# Refining a nanobody against a Bacillaceae ester cyclase

The target is an ester cyclase from Bacillaceae, and the sequence used may be just one domain of the protein. The binder is a 124-residue nanobody.

Target sequence: MILLIGLERFSLMTFGALKIIGLEDKVAVRYTGHMTYKGGWEDIPSSDQRVKETGIMIIRFESGLIKEMWCEMSDLDVMNQLKK

Starting nanobody: QVQLVESGGGLVQAGDSLRLACAASGITGDIDQMGWFRQAPGKEREYIARILLDGTSTYYADSVKGRYTISRDNAKNTAYLQMNSLKPEDTANYYCAAAIFVAGGHSYRYTFYWGQGTQVTVSS

In silico complex, binder last:
């Protein structure tokens, strides 16, 4: 069972290109997400910009419960998309 | 040491309300997210609600939307779950969870903590 963490600065997210690799107590998820910017990041105003994010999450479980999550996300690319 | 302690569970009748609390202690810094899960006997743990640090960005599962309200008091590091119009199907052990952002330079890292649960039983 996985705790779902919602995005506070983005909405209307859809996932593409989802890849999942499991090893021992960890799952790695490679994803592409498409979402709408709703403001609140680095003083960038919202005009409902559509952005593409890519990333990898590594999720560690203990006894079926999520315990840690490491995220690497394409933040610079998203920010460049917003600052056009 | 981070601990989450749930309270407010009990035995109630269908149609009643209950308010659960989840008090977090041993925290250094802000709790990014607080949420509630429930697990009925013989079933998988269900994610039912979550609230972000801003105190207003919320999520609810369809099974409880419109009946449950999550809130938090950041000064007390406490989340609340107001449960209205309770049904026998809401009978479960209710678990609090918290996600804490761990500073890690250029990577985002979260540590998750779980409470021990508080039982809610709704009889007809």
């Amino acid at each position: 069972m996985i705790l779902l963490i919602g995005l506070e600065r983005f909405s209307l997210m859809t996932f593409g290109a989802l890849k999942i690799i499991g090893l021992e107590d960890k799952v790695a998820v490679r994803y592409t997400g498409h979402m709408t910017y709703k403001g609140g990041w680095e003083d960038i105003p919202s005009s409902d910009q559509r952005v593409k994010e890519t990333g990898i999450m590594i999720i560690r479980f203990e006894s079926g419960l999520i315990k840690e999550m490491w995220c690497e996300m394409s933040d610079l690319d998203v920010m460049n998309q917003l600052k056009k | 040491q981070v601990q989450l302690v749930e309270s407010g569970g009990g035995l109630v009748q269908a149609g009643d309300s209950l308010r659960l609390a989840c008090a977090a202690s041993g925290i250094t810094g802000d709790i990014d997210q607080m949420g509630w899960f429930r697990q009925a006997p013989g079933k998988e743990r269900e994610y039912i609600a979550r609230i972000l640090l801003d105190g207003t960005s919320t999520y609810y599962a369809d099974s409880v939307k419109g009946r449950y309200t999550i809130s938090r008091d950041n000064a007390k590091n406490t989340a609340y779950l107001q449960m209205n119009s309770l049904k026998p199907e809401d009978t479960a052990n209710y678990y609090c969870a918290a996600a804490i952002f761990v500073a890690g330079g250029h990577s985002y890292r979260y540590t998750f903590y779980w409470g021990q649960g508080t039982q809610v039983t709704v009889s007809s």

The site combines a target loop, L3 to R9, with a strand, L65 to M73, and nearby helical D75. The nanobody's CDR3 runs along the strand, pairing backbone to backbone, while CDR1, CDR2 and framework residues meet the loop. Numbering is sequential along each chain rather than by an antibody scheme, and residues belong to the binder unless marked as the target's.

All structures and outcomes here are computed predictions, and real binding may differ. Each variant is made from the template, the best design so far, and its replacements are carried forward only if it becomes the new template.

## 1. Positions 33, 107, 111 and 112

The replacements are Q to L at position 33, S to N at 107, T to Y at 111 and F to L at 112. Q33 touches target I5, S107 hydrogen-bonds to target E72, and T111 grazes the strand. F112 contacts target L3 and I66 through M69, pairing with the K67 backbone.

These changes may leave the binder about as potent as the template, by prediction. The pose shifts: N107 and L112 lose the old hydrogen bonds, while Y111 forms new ones with target G6 and E8. Gains and losses plausibly cancel.

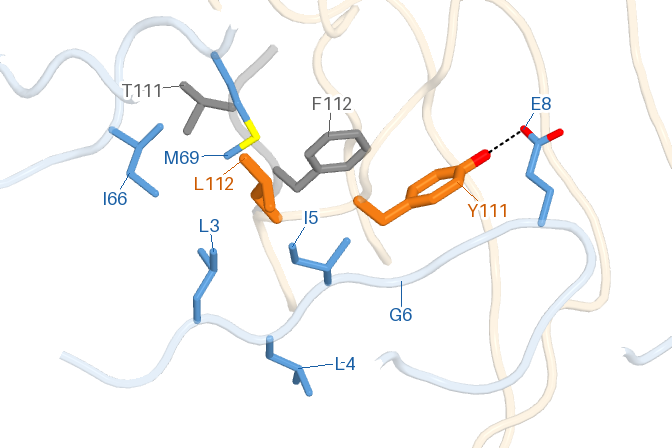
F to L at 112 and T to Y at 111 near target I5, G6, E8 and I66, with the old binder laid onto the new pose (old side chains gray, new orange, target blue). Here and below, any dashes link polar atoms that lie close in one sampled model; the text follows the consensus of the predictions, so the two can differ.

## 2. Positions 32, 52, 109 and 110

This variant has D to N at position 32, L to F at 52, R to I at 109 and Y to F at 110. D32 makes no lasting contact, L52 touches target E8, R109 lies against target W70, and Y110 pairs with the target M69 backbone.

Carrying these, the nanobody is predicted to be a stronger binder, and it becomes the template. F52 spreads across target G6, L7 and E8, and F110 keeps the pairing while reaching target I5. I109 still meets target W70, and N32 stays uninvolved. Broader nonpolar contact with the loop probably helps, though no replacement is isolated.

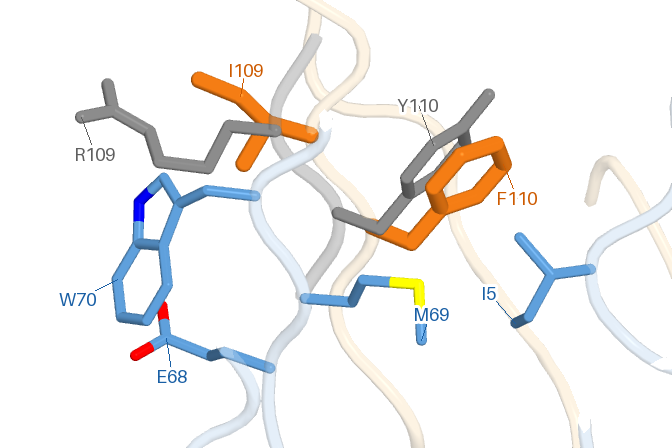
Y to F at 110 and R to I at 109, with target I5, E68, M69 and W70.

## 3. Positions 52, 107, 110 and 112

Here the replacements are F to L at position 52, S to N at 107, F to H at 110 and F to V at 112. The phenylalanines cover the target loop and strand, and S107 bonds to target E72.

The variant is predicted to associate far less readily than the template. Its placement is too uncertain to read contacts, but giving up so much nonpolar surface is a plausible cause.

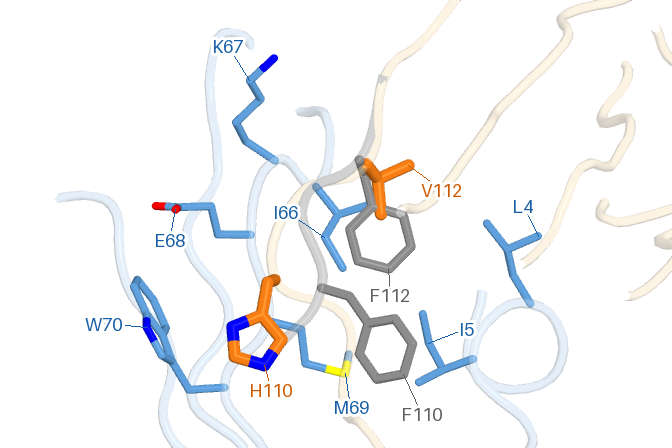
F to V at 112 and F to H at 110, laid onto the template's pose near target I5, I66 and M69.

## 4. Positions 50, 54, 110 and 112

This variant has R to K at position 50, D to G at 54, F to D at 110 and F to L at 112. R50 bonds to the target L3 backbone and touches target L4, while D54 sits near the like charge of target E8. F110 and F112 contact target I5 and the strand.

In the model, the set appears to impair binding severely. No reliable complex emerges. One suspect is D110, which would put a charge beside nonpolar target I5.

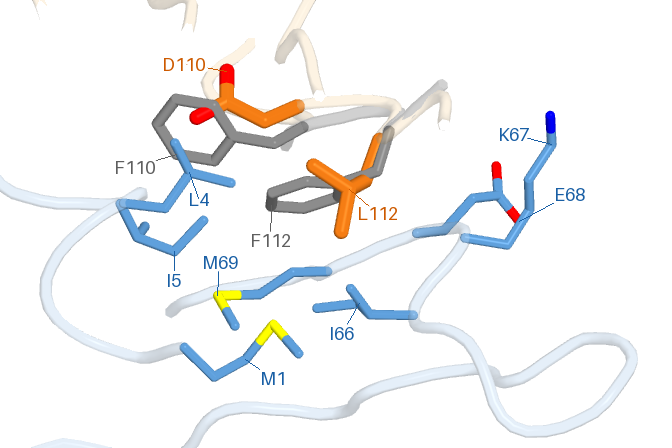
F to L at 112 and F to D at 110, laid onto the template's pose near target L4, I5, I66 and M69.

## 5. Positions 50, 54, 59 and 113

The replacements are R to Y at position 50, D to E at 54, Y to Q at 59 and Y to H at 113. R50 and Y59 contact target L3, D54 neighbors target E8, and Y113 brushes target K67.

They are expected to leave binding roughly as is. Y50, Q59 and H113 make no lasting contact, and Y47 lets go of the loop, though F112 gains target L3. The lost contacts seem dispensable here, and E54 preserves the charge mismatch with target E8.

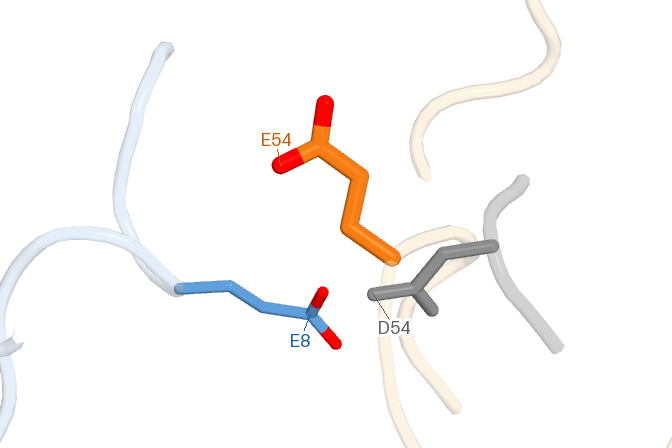
D to E at 54, beside target E8.

## 6. Positions 52, 54, 59 and 110

This variant has F to H at position 52, D to Q at 54, Y to D at 59 and F to Y at 110. F52 covers target G6 through E8, D54 faces target E8, Y59 touches target L3, and F110 meets target I5 and M69.

With these in place, the binder appears to match the template in predicted affinity. H52 and Q54 only skim the loop, D59 disengages, and Y110 keeps just its backbone pairing. Relief of the repulsion with target E8 may offset the thinner packing.

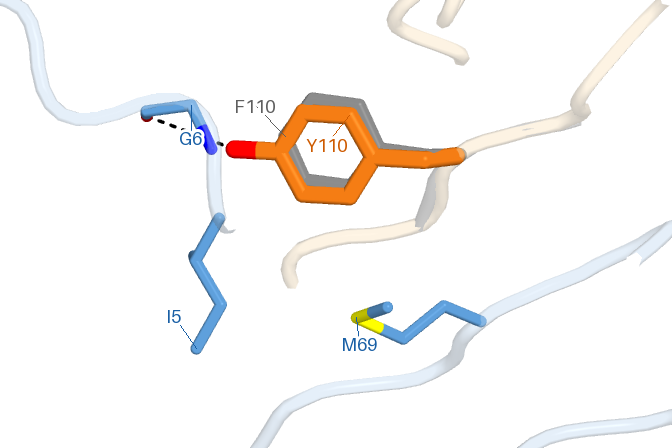
F to Y at 110, with target I5, G6 and M69.

## 7. Position 110

The only replacement is F to M at position 110, where the ring rests against target I5 and the backbone pairs with target M69.

It may render the binder less potent than the template, the model predicts. The binding mode becomes uncertain. Methionine is nonpolar but flexible, and tyrosine is tolerated in other variants, so a rigid aromatic ring seems to matter here.

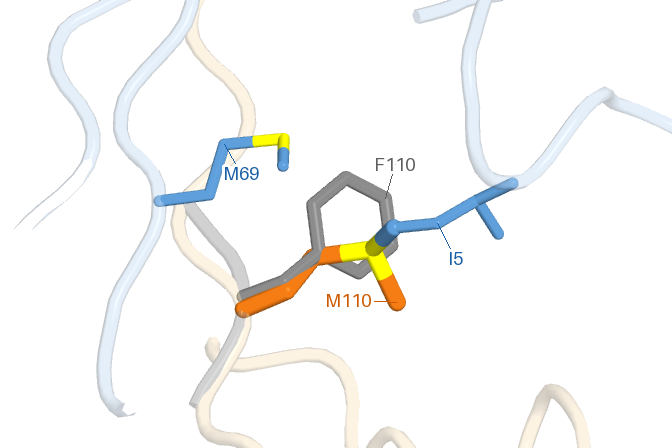
F to M at 110, with target I5 and M69.

## 8. Positions 50, 97, 112 and 113

The replacements are R to K at position 50, A to W at 97, F to G at 112 and Y to R at 113. R50 contacts target L3 and L4, A97 has no lasting contact, and Y113 grazes target K67. F112 bridges target L4 and I5 to the strand.

Carrying these, the nanobody is predicted to be a much weaker binder. It has no dependable placement. Glycine removes the bridging side chain and tends to destabilize strands, while bulky W97 may crowd the nanobody itself.

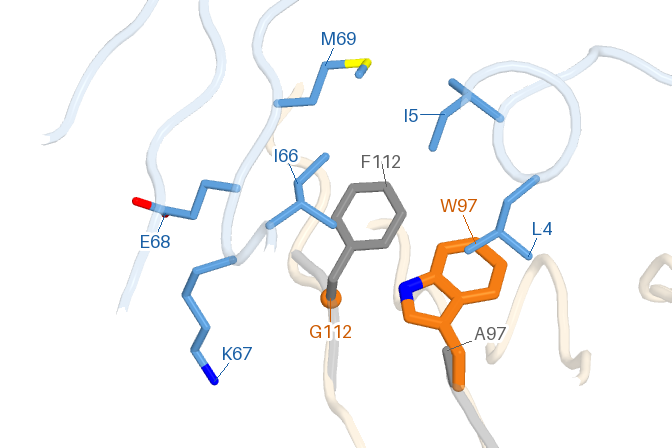
F to G at 112 and A to W at 97, laid onto the template's pose near target L4, I5, I66 and K67.

## 9. Positions 50, 108, 109 and 113

This variant has R to S at position 50, Y to S at 108, I to L at 109 and Y to N at 113. Y108 touches target L7 and M73, hydrogen-bonds to D75 and pairs with the C71 backbone. R50 meets target L3 and L4, I109 meets target W70, and Y113 skims target K67.

It is predicted to associate less readily than the template. S108 retains only the backbone pairing, L109 keeps target W70, and N32 picks up target G6. S50 and N113 disengage, but similar losses are tolerated in variant 5, so the missing Y108 ring is the likelier cause.

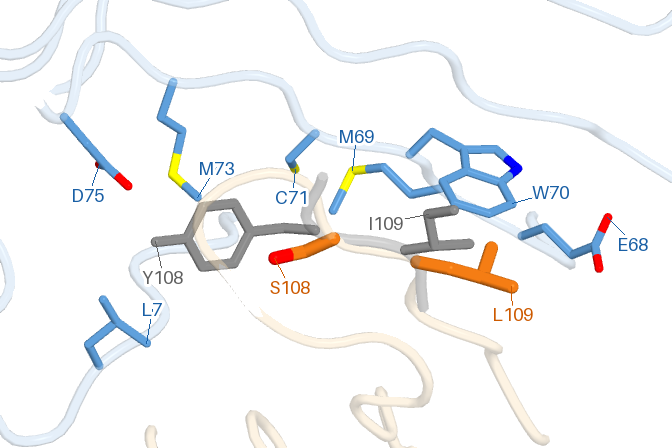
Y to S at 108 and I to L at 109, with target L7, W70, C71, M73 and D75.

## 10. Positions 53, 59, 112 and 113

The replacements are L to F at position 53, Y to F at 59, F to L at 112 and Y to F at 113. L53 and Y113 lightly touch target E8 and K67, respectively. Y59 rests against target L3, and F112 spans loop and strand.

In the model, they appear to impair binding greatly. The complex is poorly defined. Leucine may underfill the space at 112, since variant 1 tolerates it only with other changes and a different pose.

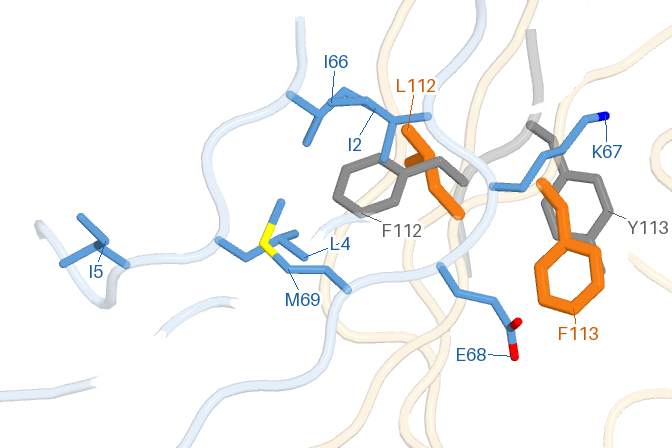
F to L at 112 and Y to F at 113, with target L4, I5, I66 and K67.

## 11. Position 112

The only replacement is F to Y at position 112. F112 contacts target L4, I5 and I66 through M69, and pairs with the K67 backbone.

The replacement is expected to improve binding, and this variant becomes the template. Y112 keeps the pairing and much of the packing, and adds a hydrogen bond to the target L4 backbone. Its hydroxyl likely ties down the loop while the ring stays against the strand. Elsewhere, Y108 gains a hydrogen bond to target R9, and Y47 loses one to target L3.

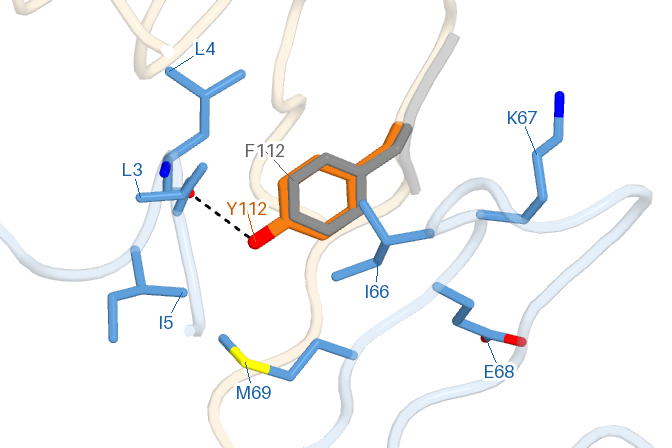
F to Y at 112, with target L4, I66, K67 and E68.

## 12. Positions 54, 99, 106 and 109

This variant has D to S at position 54, A to V at 99, H to S at 106 and I to R at 109. D54 lies near acidic target E8, A99 grazes target L4, H106 grazes target E72, and I109 rests against target W70.

With these in place, the binder appears to far outbind the template in the prediction, and it takes over that role. S54 trades repulsion for hydrogen bonds with target E8, and V99 settles against target L4. S106 extends the backbone pairing to target M73 and touches D75. The restored R109 keeps target W70 and forms a salt bridge with E68. Better charge matching, packing and pairing could each contribute.

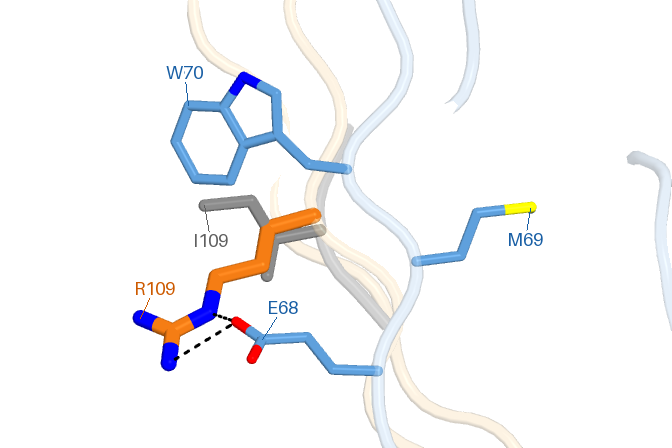
I to R at 109, with target E68, M69 and W70.

## 13. Positions 50, 108, 109 and 111

The replacements are R to L at position 50, Y to A at 108, R to D at 109 and T to G at 111. R50 touches target L4, and Y108 engages target L7, R9, C71, M73 and D75. R109 meets target E68 and W70, and T111 brushes target K67.

By prediction, they may render the binder far less potent. No trustworthy pose results. D109 would likely repel target E68, and A108 cannot make the tyrosine's side-chain contacts.

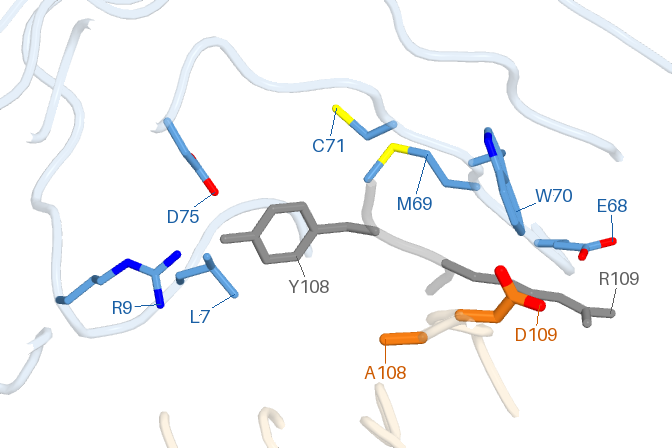
Y to A at 108 and R to D at 109, laid onto the template's pose near target L7, R9, E68, W70 and D75.

## 14. Positions 57, 106, 107 and 109

This variant has S to H at position 57, S to E at 106, S to N at 107 and R to V at 109. S57 touches target E8, S106 meets target M73 and D75, S107 bonds to target E72, and R109 forms the salt bridge with target E68.

Carrying these, the nanobody is expected to be a far weaker binder. Its position on the target is unresolved. E106 would bring a negative charge near target D75, and V109 cannot form the salt bridge, though isoleucine at 109 is workable in earlier templates.

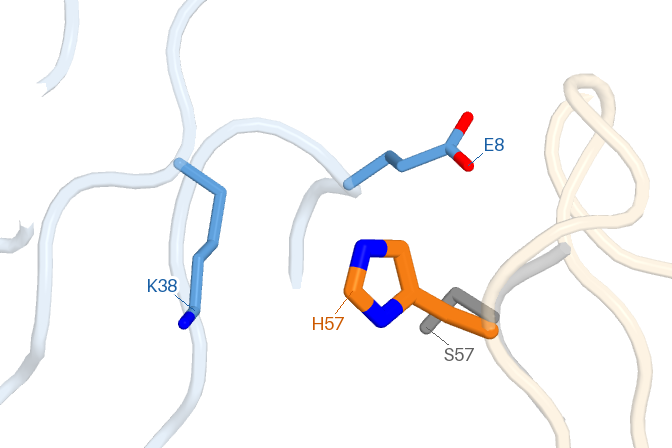
S to H at 57, laid onto the template's pose near target E8 and K38.

## 15. Positions 53, 54, 56 and 97

The replacements are L to Q at position 53, S to N at 54, T to F at 56 and A to S at 97. S54 hydrogen-bonds to target E8, which L53 and T56 only skim. A97 grazes target L4.

The variant is predicted to associate much less readily than the template. N54 touches target E8 without the hydrogen bonds, F56 and S57 lose contact, and Q53 and S97 remain marginal. A looser hold on target E8 probably contributes, but the contacts do not fully explain so large a drop.

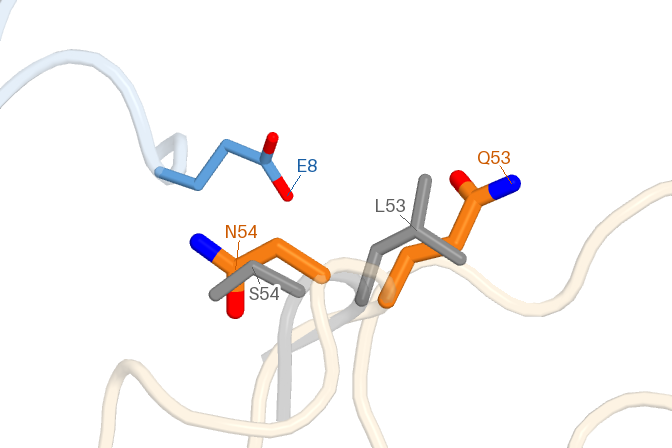
S to N at 54 and L to Q at 53, with target E8.

## 16. Positions 52, 108, 111 and 112

This variant has F to I at position 52, Y to L at 108, T to I at 111 and Y to R at 112. F52 covers target G6 through E8, Y108 and Y112 each link loop to strand, and T111 brushes target K67.

In the model, the set appears to impair binding sharply. No credible complex forms. Losing these rings together probably costs both packing and hydrogen bonds, and R112 would place a charge near target K67.

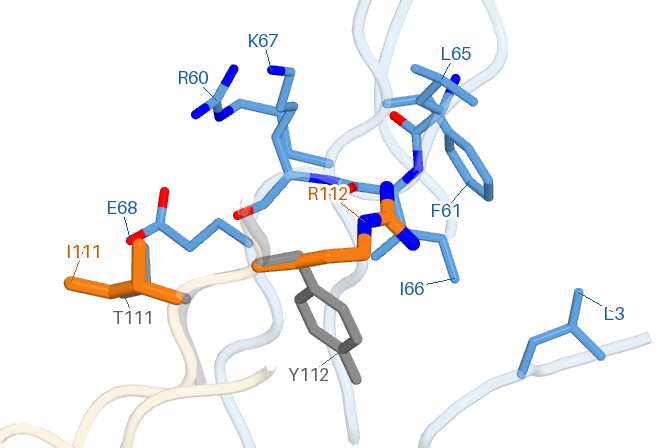
Y to R at 112 and T to I at 111, laid onto the template's pose near target L3, I66, K67 and E68.

## What the target wants

The best design is variant 12, with a confidently modeled interface and far stronger predicted binding than the start. It carries N32, F52, S54, V99, S106, F110 and Y112, with position 109 back at arginine.

Final nanobody: QVQLVESGGGLVQAGDSLRLACAASGITGDINQMGWFRQAPGKEREYIARIFLSGTSTYYADSVKGRYTISRDNAKNTAYLQMNSLKPEDTANYYCAAVIFVAGGSSYRFTYYWGQGTQVTVSS

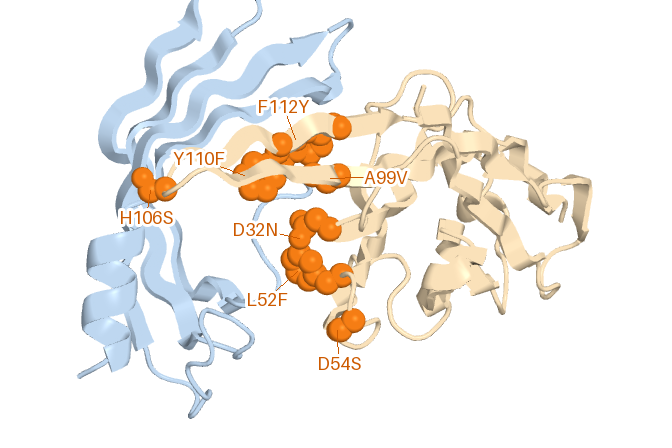
The whole final complex, with the target pale blue, the binder pale orange and side chains that differ from the start as orange spheres.

The predictions favor a CDR3 that pairs with the target strand through positions 106, 108, 110 and 112, and that uses aromatic rings to reach the target loop as well. Tyrosine suits 108, where it bonds to target R9 and D75, and 112, where it bonds to the target L4 backbone. Phenylalanine suits 110, with tyrosine tolerated. F52 covers more of the loop, and F37, Y47 and V99 surround target L4.

Near the target's acidic residues, the predictions favor hydrogen-bond donors or positive charge: serine at 54 for E8, serine at 107 for E72 and arginine at 109 for E68. These preferences are less certain, since none is tested alone. The model disfavors combinations that place acidic side chains at 106, 109 or 110, or that remove the rings at 108, 110 or 112.